User: A loop tryptophan near the C terminus of murine KH homology domain-containing protein 1B marks the site for this nanobody.

Target: MSDLRRKGWWNVPDYFYSPLVFDMEEDQEDYIFGPDDEYLHTLEVHSNTLIQLERWFSPTGQTRVTVVGPLKARLWVMDMIRKVGSKNTLDKIKGKLMLLHIRSHPLTDQDLQIHLISGSSCWFPD

Starting binder: QVQLVESGGGLVQAGGSLRLSCAASGLSITILLMGWFRQAPGKEREFVAAIIINGETFYADSVKGRFTISRDNSKNTQYLQMNSLKPEDTAVYYCAALVRPADSPLDFAGYWGQGTQVTVSS

Backbone model:
């Protein structure tokens, strides 16, 4: 399934009709996607998703993020972005490690399975 | 298999300083994070400081400005400089490493040292 997902997922209409939409702080955009969003394409390819970033001119200074793609992949992307911006230090560390991973490596099915199995704040074995 | 070897703990007066060291050994591993946790009697283990693979550092609010973590990548060794120590810093300090093993590159493996006692007298 995942190995062929890159070529065919946009032909599965449900993936286009169930986007994740959320906001991130505007200053996190450069950190996650690089200056001028230079890493956006890499993150899309590596996650097998499409990511739209909409800078809203608003008093809150937020960017709207829309992610479409296979469910596990878009949840992984949303979780990574939310963790990078988290006030919780351990979540922030995990988010930044996820970001460093996806910048360099395509996500595998095991990457997606590990995220779904492990708890959000537990990243050391007991 | 990764092994963590700690040193530098001991007894110190309030306001004093200690420097903890932790060396990681193991072949064909990628170290994603090195850091320190601590545990006082009757309390849960809590995060103290970490340095991740890109060099960014993180600190618990209770130690910011007093503790500094650093790393020597050539020796796979991290250091925790602890200044302005308080009795509340008394705990067993555990070196921690989070690695991506060569034989399971899609998994995280966490390792703990044996712990080193830090005692800060008032």
């Amino acid at each position: 399934m995942s190995d062929l997902r890159r070529k065919g997922w946009w032909n599965v209409p449900d993936y286009f009709y169930s986007p994740l939409v959320f906001d991130m702080e505007e200053d996190q955009e450069d950190y996650i996607f690089g200056p001028d969003d230079e890493y956006l394409h890499t993150l899309e390819v590596h996650s097998n998703t499409l990511i739209q970033l909409e800078r809203w001119f608003s008093p809150t200074g937020q960017t709207r993020v829309t992610v479409v793609g296979p469910l596990k992949a878009r949840l992984w992307v949303m979780d990574m972005i939310r963790k990078v911006g988290s006030k919780n230090t351990l979540d922030k560390i995990k988010g930044k490690l996820m970001l460093l991973h996806i910048r360099s490596h395509p996500l595998t099915d095991q990457d997606l399975q590990i995220h779904l199995i492990s708890g959000s704040s537990c990243w050391f074995p007991d | 298999q990764v092994q963590l070897v700690e040193s530098g703990g001991g007894l110190v007066q309030a306001g004093g300083s200690l420097r903890l060291s932790c060396a990681a050994s193991g072949l064909s591993i990628t170290i994603l994070l090195m850091g320190w946790f601590r545990q006082a009697p009757g309390k849960e283990r809590e995060f103290v400081a970490a340095i991740i693979i890109n060099g960014e550092t993180f600190y618990a609010d209770s130690v910011k400005g007093r503790f500094t973590i650093s790393r020597d990548n050539s020796k796979n060794t991290q250091y925790l400089q602890m200044n302005s120590l308080k009795p509340e810093d008394t705990a067993v300090y555990y070196c921690a490493a989070l690695v991506r093993p060569a034989d399971s590159p899609l998994d995280f493996a966490g390792y703990w040292g044996q712990g080193t006692q830090v005692t800060v007298s008032s």

How do they meet?

Expert: With each chain numbered sequentially, that tryptophan is target W123, against binder L33 and L98. Binder F47, I52, N54 and F58 line the target helix spanning T89 to L100. All structures and binding effects here are computed estimates, untested by experiment.

User: Binder L32 in CDR1 grazes target L97, while P105 and G110 in CDR3 lack steady contacts. Is the L32S, P105S, G110A mutant a better binder?

Expert: Yes, it is predicted to bind better and becomes the baseline. S32 still grazes target L97, S105 brushes target H101, Q110 and D111, and A110 brushes target W123. Binder L106 trades target T108 for H101, and binder F108 gains target L97. CDR3 may settle better, though no substitution is isolated.

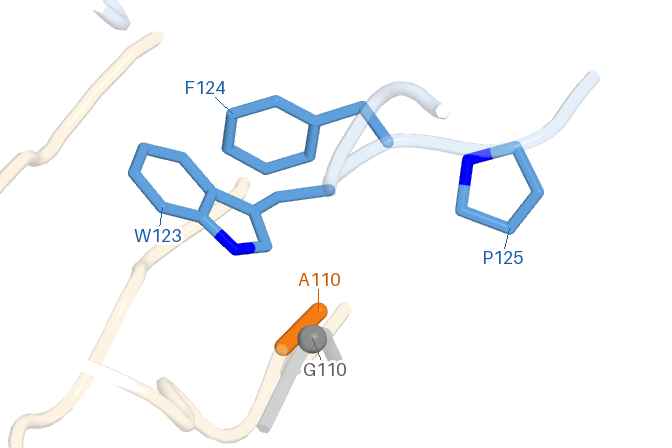
G110A beside target W123, F124 and P125, with the old residue gray, the new orange and the target blue. Throughout, dashed lines are the polar contacts of just the one model drawn; the text counts only contacts that most of the models share.

User: Binder L98 rests against target W123 and F124, while binder Y59 and S105 make glancing contacts. Do Y59E, L98I and S105T improve affinity?

Expert: No, predicted affinity is far poorer, with no reliable pose. Branching near the backbone may make isoleucine fit the aromatic pair badly.

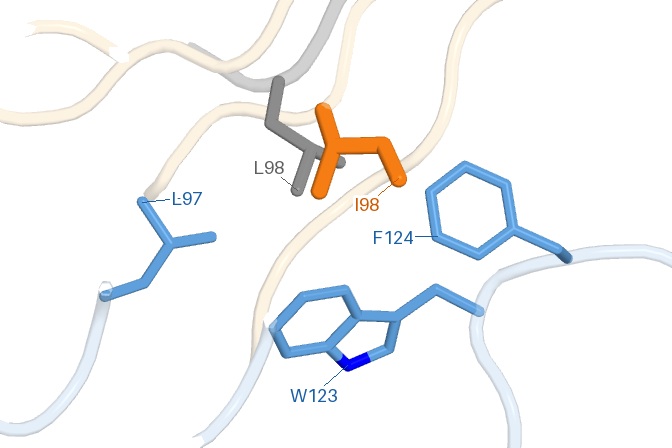
L98I near target L97, W123 and F124.

User: Binder R100 grazes target H101 and H105, D103 grazes target Q110, and A102 has no steady partner. What do R100P, A102P and D103R do to binding?

Expert: Little is predicted to change, so the baseline stays. None of the new residues holds a contact. Hydrogen bonds form from binder D107 to target Q110 and binder W112 to target W123's backbone, perhaps offsetting binder E56's lost packing against target Y31.

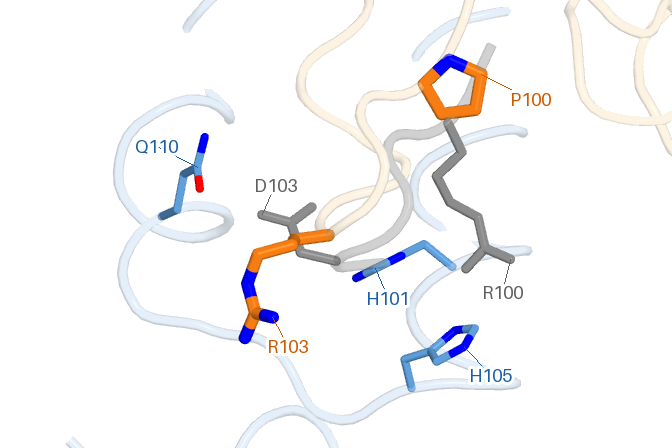
R100P and D103R near target H101, H105 and Q110.

User: Binder L33 and I52 share target L97, L33 also meets target F124, and Y59 skims target T89. Is the L33M, I52G, Y59K mutant better?

Expert: No, it is modelled as a far poorer binder, without a dependable placement. Glycine probably strips hydrophobic cover from target L97.

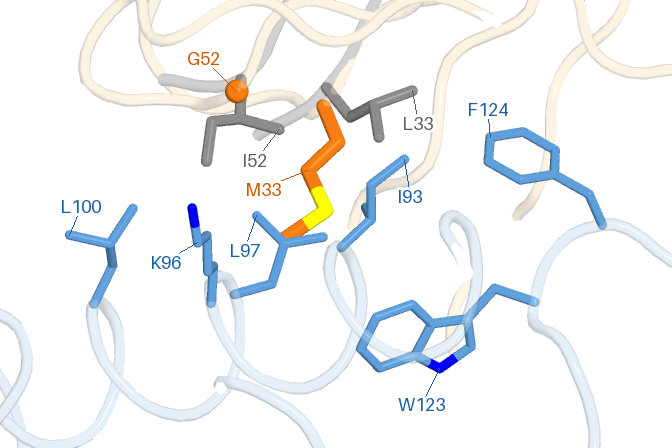
L33M and I52G overlaid on the baseline pose, near target I93, L97 and F124.

User: Binder F58 lies against target K92, I93 and K96. Binder L106 meets target W76, H101 and D111, with a backbone hydrogen bond to the last. Do F58M and L106M raise affinity?

Expert: No, computed affinity falls sharply. M58 keeps the same partners, but M106 meets target M98 and H101 without that bond, and binder I52 loses target L97. Flexible methionine may anchor CDR3 less well.

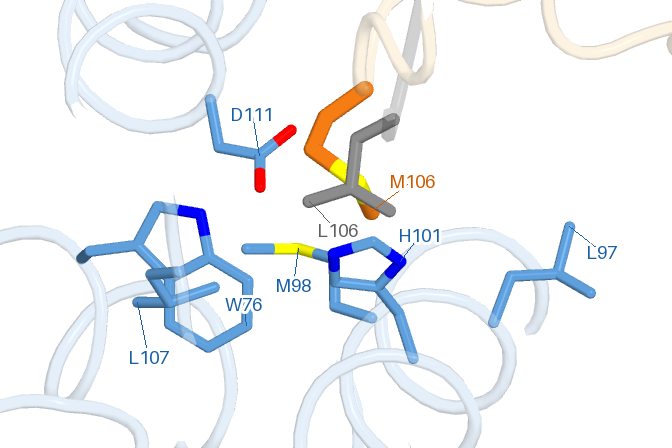
L106M among target W76, M98, H101 and D111.

User: Binder L98 contacts target W123 and F124, D107 target I114, and F108 target L97 and W123. How do L98I, D107E and F108W affect binding?

Expert: They greatly impair predicted binding. I98 keeps its partners, E107 only brushes target Q110 and I114, and W108 exchanges target L97 for H101. That histidine gains a hydrogen bond from binder R100 but loses binder L106, suggesting that the larger ring disturbs the loop's packing.

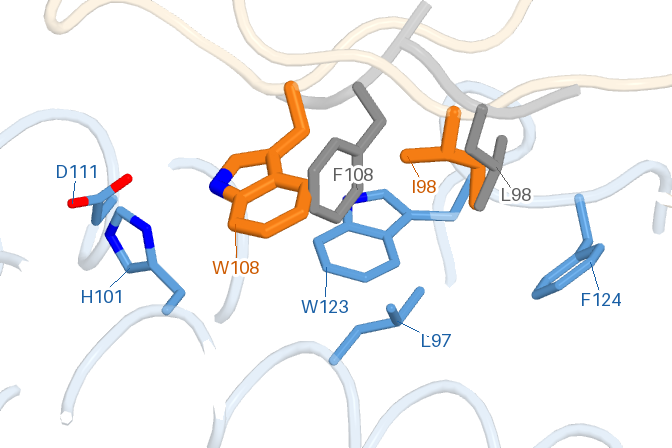
L98I and F108W near target L97, H101, W123 and F124.

User: Binder S104 leans on target H105, and F108 bridges target L97 and W123. Does the S104G, F108K mutant bind better?

Expert: No, it is expected to bind far worse. No trustworthy pose emerges, possibly because lysine brings charge into a hydrophobic patch.

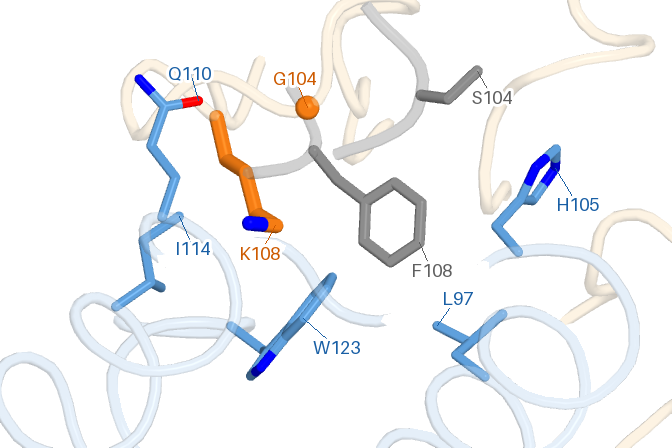
F108K and S104G near target L97, H105 and W123.

User: Binder L33, L98 and F108 together cover target L97, W123 and F124. Do L33I, L98I and F108D give better affinity?

Expert: No, predicted affinity is much poorer and the placement uncertain. Burying aspartate is probably costly, and the isoleucines may contribute.

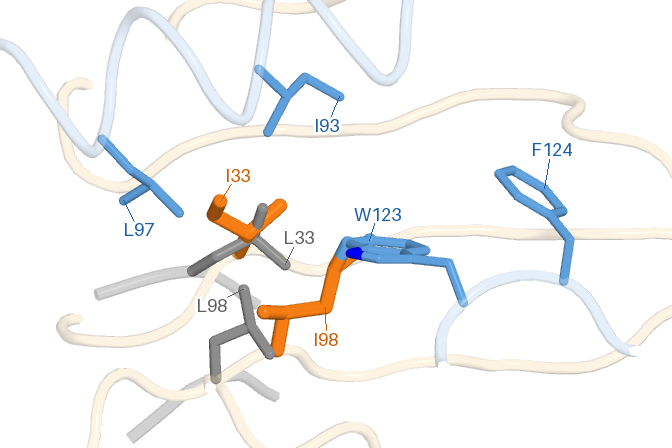
L33I and L98I near target I93, L97, W123 and F124.

User: Binder L33 sits against target L97 and F124, and N54 against target L100. What about L33F with N54K?

Expert: Modelled binding suffers badly, and the pose is unresolved. Phenylalanine might crowd its neighbours, or lysine might repel target K96.

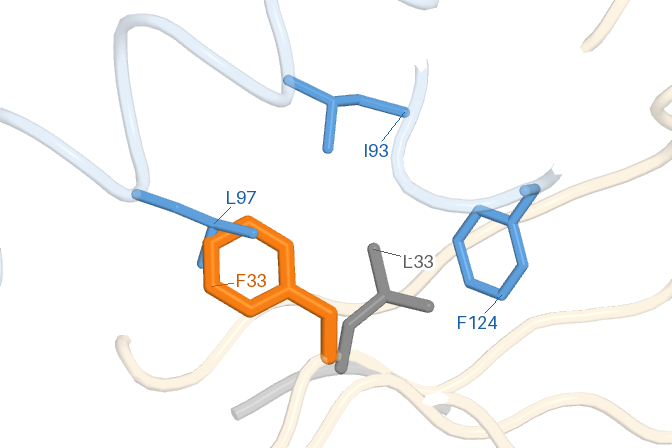
L33F overlaid on the baseline pose, near target I93, L97 and F124.

User: Binder A50 skims target I93, S104 contacts target H105, and A110 skims target W123. Is the A50Q, S104E, A110G mutant a better binder?

Expert: No, it is predicted to be far poorer, with no convincing pose. Glutamine or glutamate may lack room, and glycine may loosen CDR3.

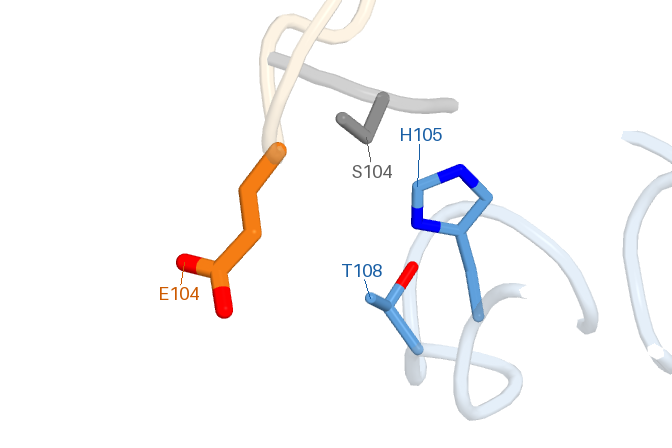
S104E overlaid on the baseline pose, near target H105 and T108.

User: Binder I29 has no steady contact, and D103 grazes target Q110. Do I29S and D103S improve affinity?

Expert: Yes, predicted affinity improves, making this the baseline. Neither serine steadily touches the target, so the contacts leave the gain unexplained.

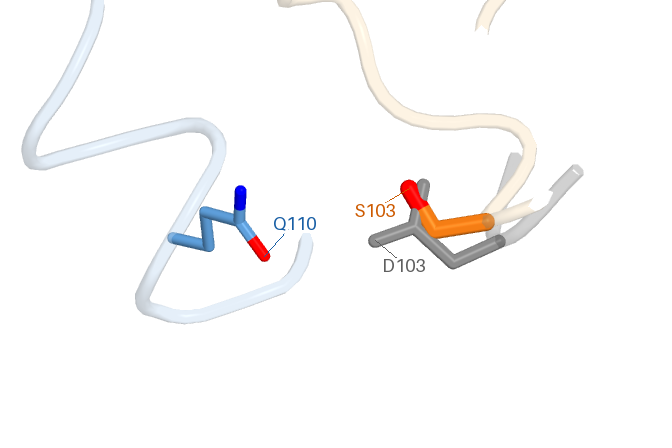
D103S near target Q110.

User: Binder T57 lacks a steady partner, F58 lines the target helix, and R100 now hydrogen-bonds to target H101. What do T57I, F58H and R100P do?

Expert: They have essentially no computed effect on binding, and the baseline stays. I57 and P100 hold no contacts, while H58 keeps target I93 and K96 but loses K92. A flat ring may suffice there.

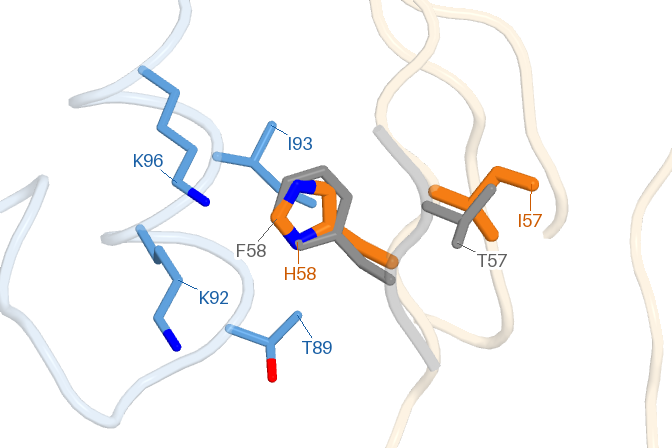
F58H and T57I near target T89, K92, I93 and K96.

User: Binder N54 touches target L100, and D107 target I114. Is the N54W, D107W mutant better?

Expert: No, it is modelled as a much poorer binder and cannot be placed reliably. Despite the hydrophobic partners, tryptophan may be too bulky at one or both positions.

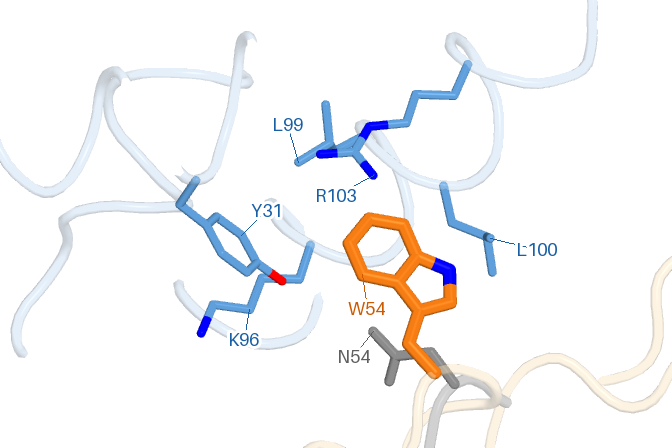
N54W near target Y31, K96 and L100.

User: Binder I53 brushes target L100, and D107 rests on target I114. Do I53G and D107F strengthen affinity?

Expert: No, expected affinity drops steeply. G53 has no steady contact, and F107 only skims target Q110, D111 and I114. Binder I52 gains target L100 and binder L106 packs against target D111, apparently too little to offset a poorly seated ring or looser CDR2.

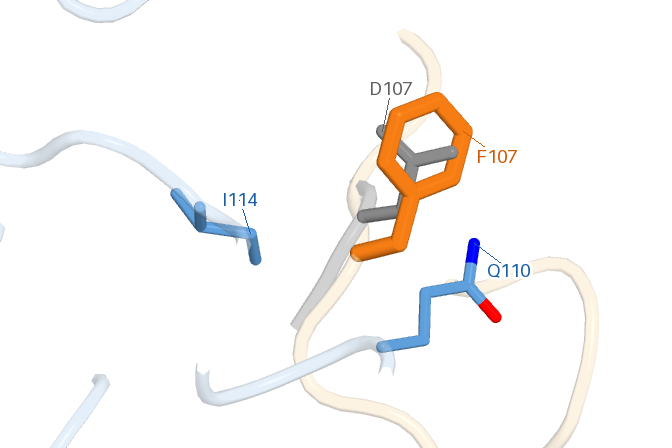
D107F near target Q110 and I114.

User: Binder Y59 skims target T89 and D107 meets target I114. Binder L106 now nestles among target W76, M98 and H101, keeping its backbone bond. How do Y59R, L106V and D107E affect binding?

Expert: They severely weaken predicted binding. R59 and E107 retain those contacts, but V106 shifts to target Q110, D111 and I114 and loses the bond. Valine is probably too short for leucine's niche.

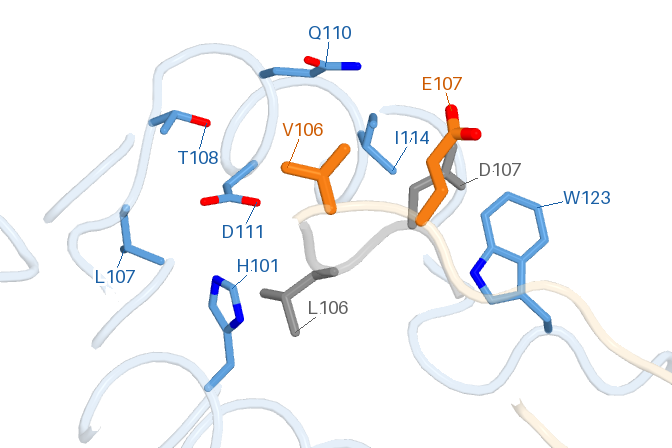
L106V and D107E near target H101, Q110, D111 and I114.

User: Binder E56 packs against and hydrogen-bonds to target Y31, and forms a salt bridge with target K96. Binder A110 grazes target W123. Is the E56L, A110Y mutant better?

Expert: No, it is predicted to bind far worse, with no credible pose. Leucine cannot make those polar interactions and tyrosine may crowd the target loop, so either could be responsible.

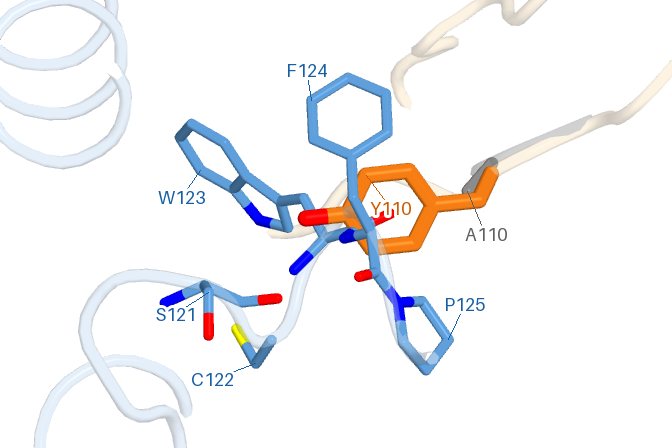
A110Y overlaid on the baseline pose, near target W123, F124 and P125.

User: Binder A96 touches target F124, R100 bonds to target H101, and F108 spans target L97 and W123. Do A96G, R100Y and F108L improve affinity?

Expert: No, computed affinity is about equal, so the baseline stays. G96 loses contact, Y100 grazes target H101, and L108 grazes target L97. Binder L33 leaves target F124 for W123, which binder W112 also gains, perhaps compensating for the missing ring.

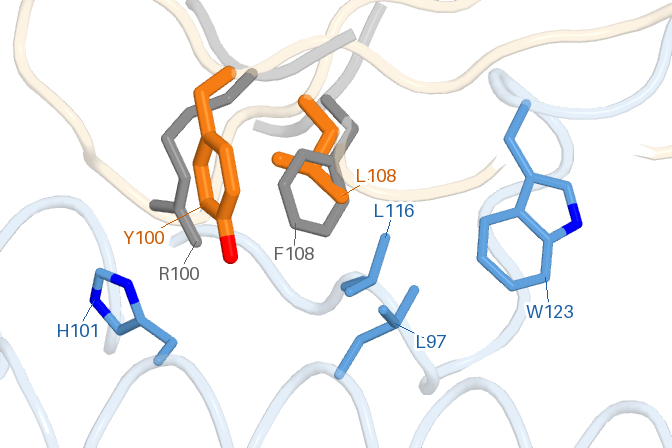
F108L and R100Y near target L97, H101 and W123.

User: Which design is best overall?

Expert: The one carrying I29S, L32S, D103S, P105S and G110A, predicted to bind far better than the start through a confidently modelled interface: QVQLVESGGGLVQAGGSLRLSCAASGLSSTISLMGWFRQAPGKEREFVAAIIINGETFYADSVKGRFTISRDNSKNTQYLQMNSLKPEDTAVYYCAALVRPASSSLDFAAYWGQGTQVTVSS

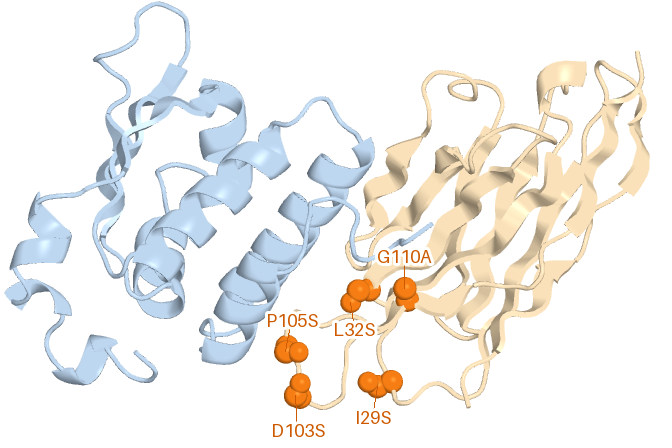
The final complex, with the target pale blue, the binder pale orange and substituted side chains as orange spheres.

User: What does this target want from a binder?

Expert: The predictions favor fitted hydrophobic side chains. Binder L33, F37, L98, F108 and W112 surround target W123 and F124, while binder F47, I52 and F58 cover the target helix around I93 and L97. Binder L106 fits among target W76, M98 and H101. Polar residues complete the interface: binder E56 pairs with target Y31 and K96, N54 meets target L100, and D107 meets target I114.

In the binder, histidine at 58, leucine at 108 and replacing R100 appear tolerable. The predictions disfavor charge or tryptophan at 108, large rings at 54, 107 or 110, and replacing E56 or the leucines at 33, 98 and 106. Every mutant combines substitutions, so these individual preferences remain inferences.